Target, an ATPase from Pseudomonadota: MTAQDPAPPPRRDRAIHELVHDPYRMRAKPSGPAACPSCGAVYEAGRWQWKKAAAPGAEDVTCPACLRIRDRVPAGEITLSGGFLKQHREDIEALVRHTEEAEKAEHPLNRIMDMEWRGGKLEITTTDIHVARRIGHALYAAYRGTLRYRQPAEDYHIRVTWDREA

Starting nanobody, numbered sequentially along the chain: EVQLVESGGGLVQTGGSLRLSCTASGSISNFLFIGWYRQVPGTQYELVAGIFNGIIILYEDSVKGRFTISRDNAKNTLYLQMNSLKPEDTGMYYCAGDNRRTDRESWGQGTQVTVSS

This is the structural model for those sequences.
């Protein structure tokens, strides 16, 4: 695997504050056509996508999502809590899964890694910030409640919390 | 590559008001999510207010009722009207959003809001 391309340069004319980039997308960026041997996603025309076959001459390159899964390093962590959650467990899990399916269909690197009940809360980890944010938005759109996003300044990571008492 | 540029920060006394503006270099309607974050102690950014899918407005609990987010698609500008400001609202405020076409976040450079006692 030779996918350690240099990180793209920051946008100097618009950004003074350094932005945190996804190190997995930088490390795993293919130099040409590629296919992920773990999940079958295909890299072509500058993006990962779901295709039946990679272009001729494509390399095997493990995609950033599969690398995060292998390393157990989530980009998103989502915590759902509250009495409403306990009363509507199946509907909420279905909404979460459906949101991920829609996102993953267009963006193969945006996936749930793990989904686990812990102490009456639902803990979800994701391979990218965007799918975590979309899950939070979907919950708020469907059920309202209290939604919070926190992003550390130094890491490519988001923490999403959603709470609804009743 | 849409650029976001904030303006409207400044120094204001407790109880005062400020209006932040964020101008996009491209169509603001192409963002699935766009909003205002502020940097809080401990080197984290928290979402203050946002607009999802052009329709759903959300606010962090501590600003609800005091801040109003709005947008003007013709001017490609997002606004944050901040009323009844408190010292704990002090911070660097960033306009940020999800550009669906690139699957990447866009962040501005920030504008400082300082609320004096």

Every structure and binding outcome here came from computation, not experiment.

## Trial 1: position 56

The mutation was I to M at position 56, in CDR2, where isoleucine rested against target Y140. It produced weaker predicted binding than the starting design. The variant could not be placed reliably, so a preference for a compact, branched side chain was only a guess.

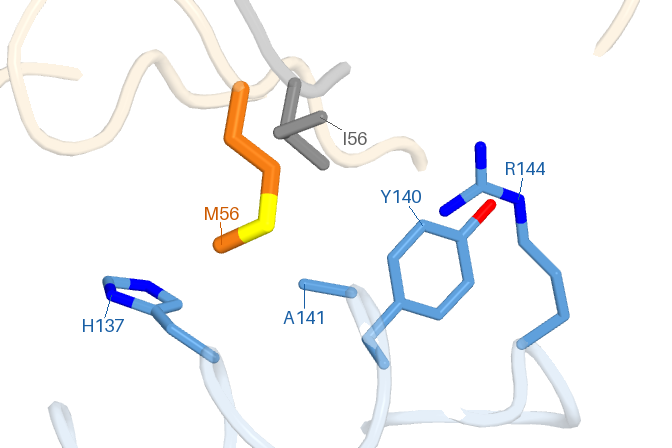
I to M at position 56 near target Y140, with the old side chain gray, the new one orange and target residues blue. Each close-up shows one of several predicted models, with close polar atoms joined by dashes; only those that persist from model to model count as bonds in the text.

## Trial 2: position 103

The mutation was D to V at position 103, in CDR3. The aspartate had a salt bridge to target R25, hydrogen bonds to N110 and H130, and contact with H107, but lay near the target's acidic E103 and D128. Per the model, binding moved downward from the incumbent, the best design so far. No dependable structure emerged; the loss of side-chain hydrogen bonding may have mattered.

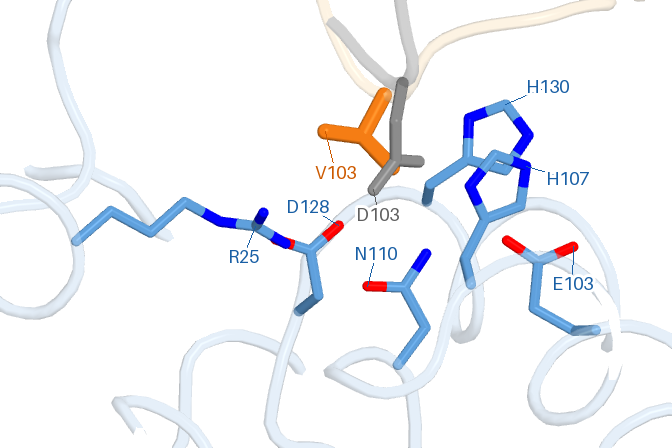
D to V at position 103, with target R25, H107, N110 and H130.

## Trial 3: position 103

D to F at position 103 replaced the same partner of target R25 and N110. Predicted affinity showed a steep decline from the incumbent. The binding geometry was uncertain, but a large nonpolar ring probably suited this polar site poorly.

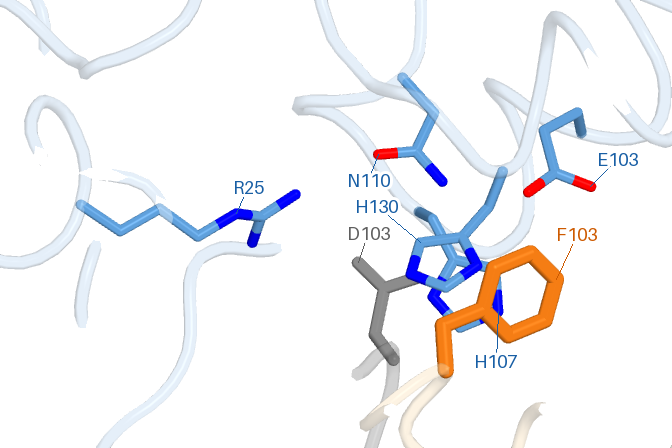
D to F at position 103, with target R25, N110 and H130.

## Trial 4: position 98

The mutation was D to E at position 98, in CDR3, where aspartate paired with target R133 and hydrogen-bonded to H130. Under it, predicted affinity moved sharply upward, and the variant became the incumbent. Binder E98 formed salt bridges with both target R133 and R134. The extra methylene likely brought the second arginine within reach, outweighing several lost hydrogen bonds.

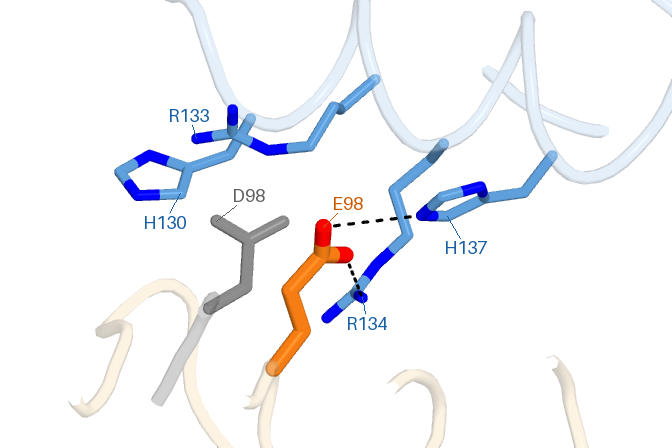
D to E at position 98, with target H130, R133 and R134.

## Trial 5: position 53

N to D at position 53 changed a CDR2 residue with no lasting target contact. It produced much weaker predicted binding. The aspartate found no steady partner either, and the small contact changes elsewhere did not explain the loss.

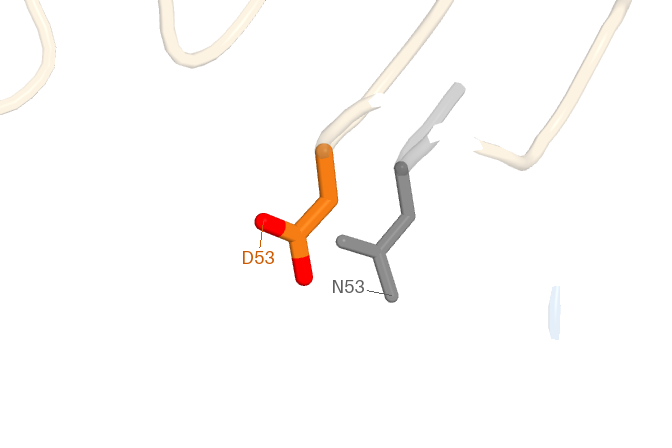
N to D at position 53, with no target residue close enough to draw.

## Trial 6: positions 98 and 103

This trial combined E to I at position 98 with D to N at position 103. The glutamate had paired with target R133 and R134, the aspartate with R25. Per the model, binding fell far below the incumbent's, and no reliable complex was obtained. Removing the acid beside two arginines was a plausible cause, though the mutations were not separated.

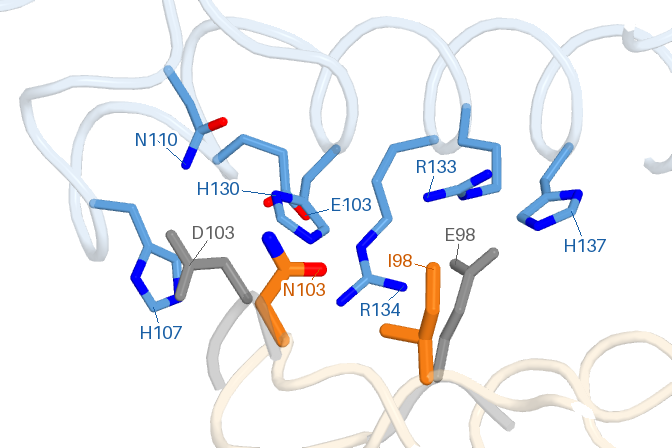
E to I at position 98 and D to N at position 103, laid onto the earlier pose near target N110, R133 and R134.

## Trial 7: position 98

E to Q at position 98 put an amide in place of the acid bridging target R133 and R134. Computed affinity registered a large decline from the incumbent. New contacts could not be assigned, but glutamine is close to glutamate in size, which pointed to charge as the important property.

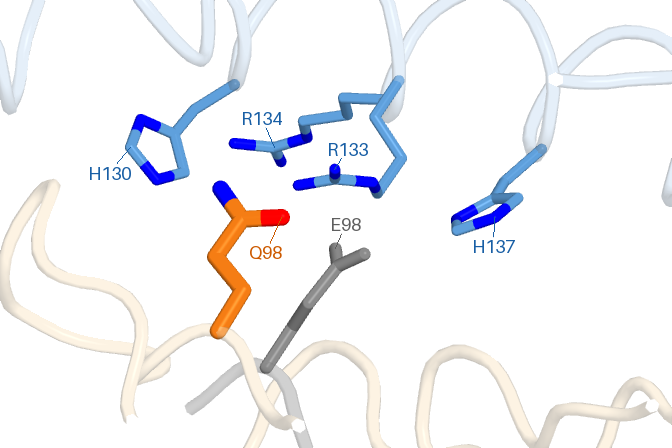
E to Q at position 98, with target R133 and R134.

## Trial 8: positions 33 and 58

The mutations were F to I at position 33, in CDR1, and L to I at position 58, in CDR2. The old residues touched target H137 and Y140, respectively. Under the pair, predicted affinity dropped sharply, and the binder's placement was unresolved. Losing the ring or branching nearer the backbone could each have disturbed packing against this helix.

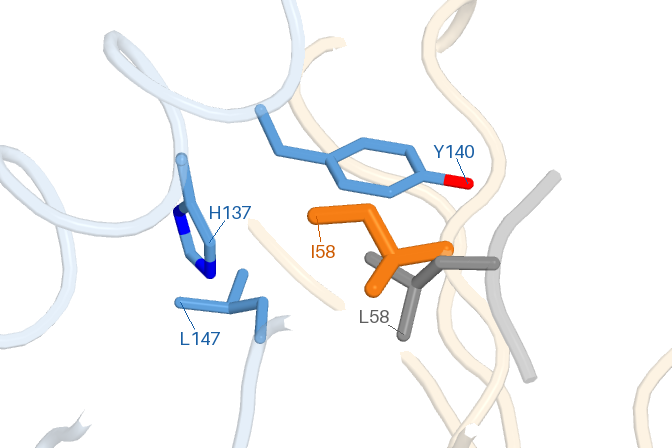
L to I at position 58, with target H137, Y140 and L147.

## Trial 9: position 32

L to D at position 32 replaced a CDR1 leucine lying against target R134. It produced tighter predicted binding and was carried forward. The binder shifted, and its D32 formed a salt bridge with target R134, while its R100 gained one with target E103. An acid probably complemented the arginine better than a hydrocarbon had.

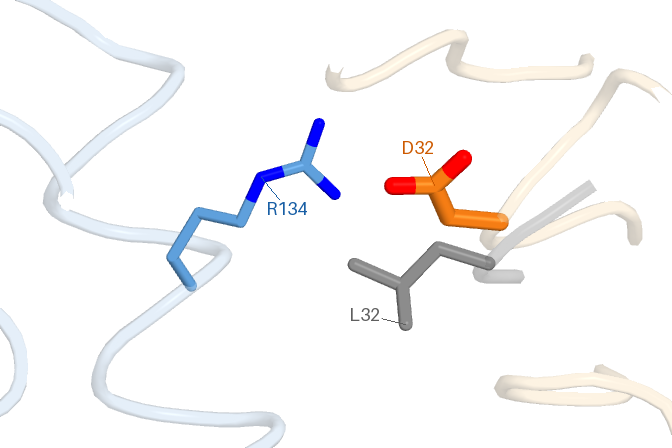
L to D at position 32, with target R134.

## Trial 10: positions 52 and 58

This trial paired F to M at position 52 with L to D at position 58, both in CDR2. The phenylalanine had contacted target H137 and A141, the leucine Y140. Modelled binding moved far downward from the incumbent, without a trustworthy structure. A lost aromatic ring, a charge on a nonpolar patch, or both may have been responsible.

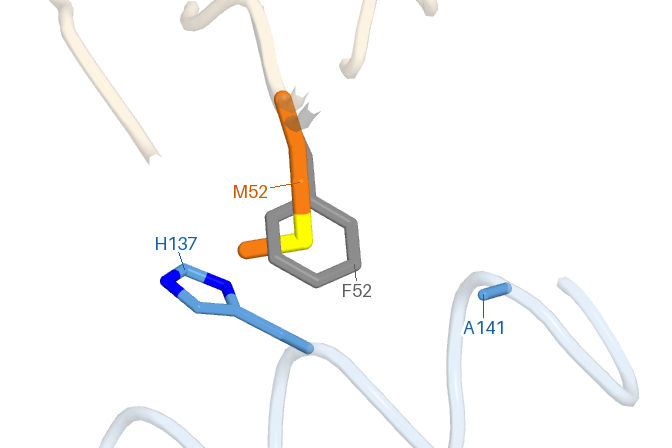
F to M at position 52, laid onto the earlier pose beside target H137 and A141.

## Trial 11: position 103

The mutation was D to Y at position 103, where aspartate still engaged target R25, H107, N110 and H130. The affinity prediction was a large decline from the incumbent. Tyrosine hydrogen-bonded to target E103 and N110, but the R25 salt bridge disappeared, as did that between binder E98 and target R134. The bulky ring likely disturbed neighboring CDR3 contacts.

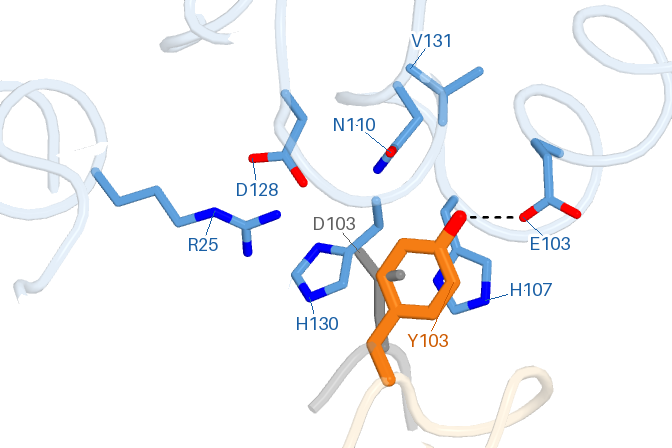
D to Y at position 103, with target R25, E103 and N110.

## Trial 12: positions 58 and 103

The mutations were L to F at position 58 and D to N at position 103. The leucine had touched target Y140; the aspartate had bridged to target R25, close to E103 and D128. Under the pair, predicted affinity moved upward, and both were kept. Binder F58 reached target L147 as well as Y140. Binder N103 lost the salt bridge but retained the hydrogen bond to target N110. Broader packing, relief of repulsion between acids, or both could have helped.

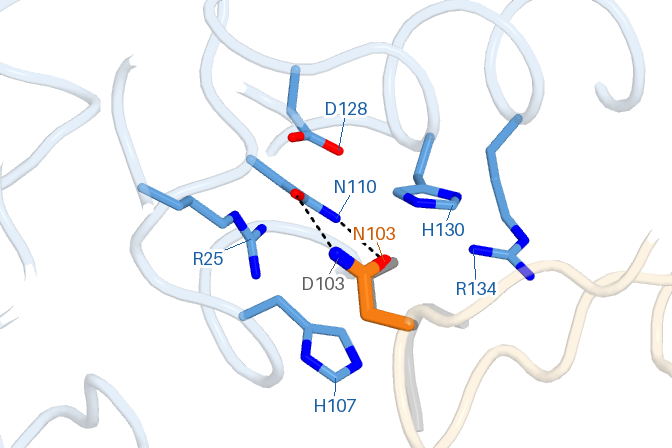
D to N at position 103, with target R25, N110 and D128.

## Trial 13: position 58

F to N at position 58 replaced the ring spanning target Y140 and L147. It produced far weaker predicted binding than the incumbent's. Asparagine reached only Y140, suggesting that a small polar group covered this hydrophobic patch poorly.

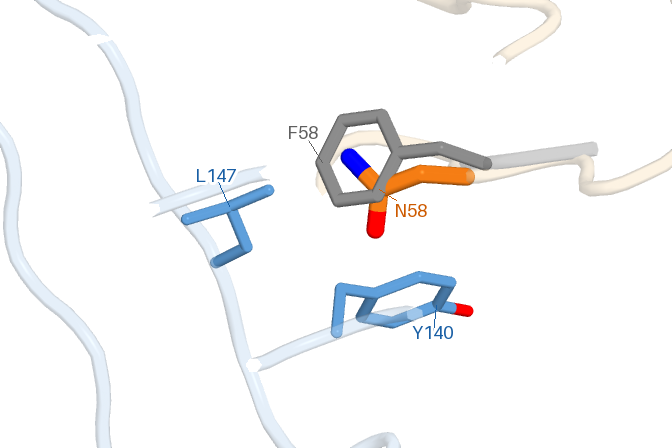
F to N at position 58, with target Y140 and L147.

## Trial 14: positions 58 and 98

F to L at position 58 and E to D at position 98 restored two starting residues. The ring had contacted target Y140 and L147, the glutamate H130, R133 and R134. Per the model, binding moved neither up nor down appreciably, and the incumbent stayed. Leucine touched both of the ring's partners, and aspartate now bridged both arginines, which it had not done initially. Making those contacts seemed to matter more than which residue made them.

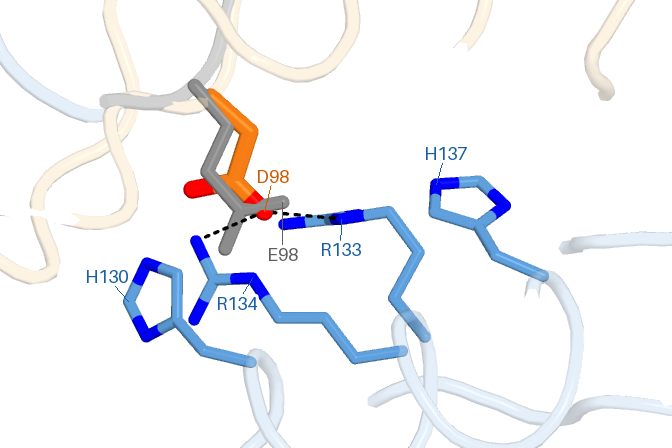
E to D at position 98, with target H130, R133 and R134.

## Trial 15: positions 58 and 103

This trial combined F to T at position 58 with N to R at position 103. The ring had covered target Y140 and L147, and the asparagine had met H107, N110 and H130. Predicted affinity showed a steep decline from the incumbent. Threonine missed target L147, while arginine paired with target E103 but approached the positive R134. The binder shifted, and its D32 lost its salt bridge. Reduced packing, crowding and repulsion were all possible causes.

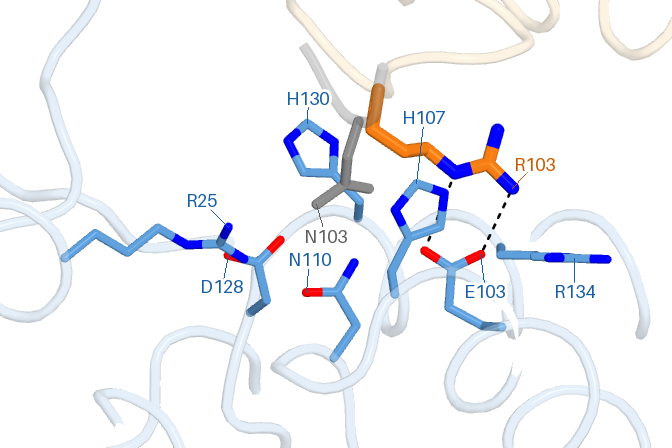
N to R at position 103, with target E103, H130 and R134.

## Trial 16: positions 100 and 104

The CDR3 mutations were R to K at position 100 and R to S at position 104. Binder R100 had paired with target E103 and contacted A102, H107 and R134; binder R104 had no consistent partner. Under the pair, predicted affinity hardly moved, and the incumbent remained. Lysine preserved the salt bridge and serine only grazed target H130, so apparently little of value was lost.

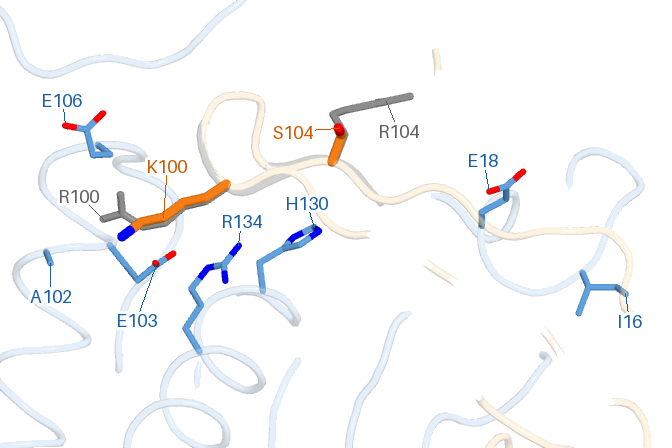
R to K at position 100 and R to S at position 104, with target E103, H130 and R134.

## Trial 17: positions 100 and 103

R to K at position 100 came with N to F at position 103, replacing partners of target E103 and N110, respectively. Together they produced much weaker predicted binding. The binder shifted, losing both polar links and the backbone hydrogen bond between its L47 and target Y149. Phenylalanine lay against target E103, E106, H107 and R134. The ring was the likelier cause, given trials 3 and 16, though it was not isolated here.

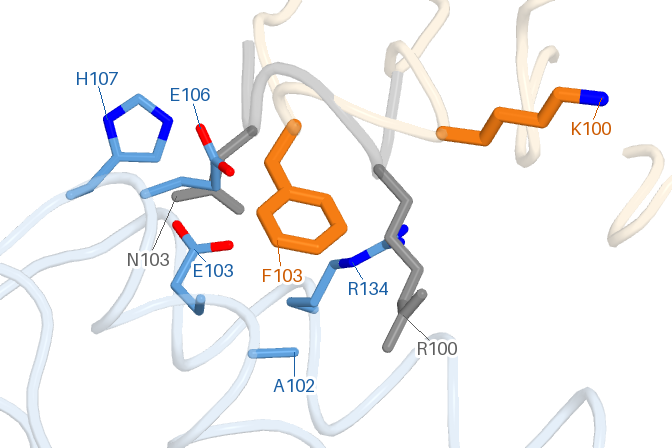
R to K at position 100 and N to F at position 103, with the old binder laid onto the new pose near target E103, H107 and R134.

## Final design and target preferences

The best design carried D32, F58, E98 and N103, and was predicted to bind far better than the start, with a confidently modelled interface: EVQLVESGGGLVQTGGSLRLSCTASGSISNFDFIGWYRQVPGTQYELVAGIFNGIIIFYEDSVKGRFTISRDNAKNTLYLQMNSLKPEDTGMYYCAGENRRTNRESWGQGTQVTVSS

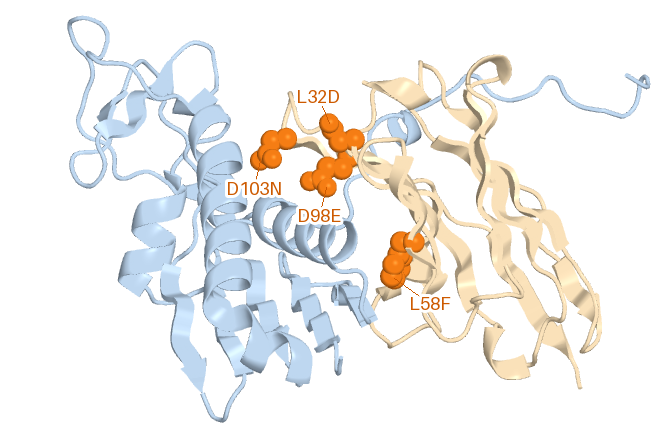
The final complex, with the target pale blue, the binder pale orange and side chains differing from the start as orange spheres.

The predictions favored acids at binder positions 32 and 98, facing target R134 and, for 98, also R133. Glutamate at 98 reached both arginines, and aspartate sufficed in a later background. Hydrophobic binder residues F33, F52, I56 and F58 covered the target's H137, Y140 and L147, with leucine also workable at 58. Position 103 favored a small polar side chain able to hydrogen-bond to target N110, while 100 accommodated arginine or lysine opposite target E103.

Binder Y45 and L47 paired through their backbones with target Q151 and Y149, and binder E46, E60 and E105 bridged to target R150, R148 and R133. None of these binder positions was varied.

The predictions argued against a neutral residue at 98, a small polar one at 58, valine or aromatic rings at 103, methionine at 56 and aspartate at 53. Arginine at 103, isoleucine at 33 or 58, and methionine at 52 also fared poorly, but were tested only in pairs.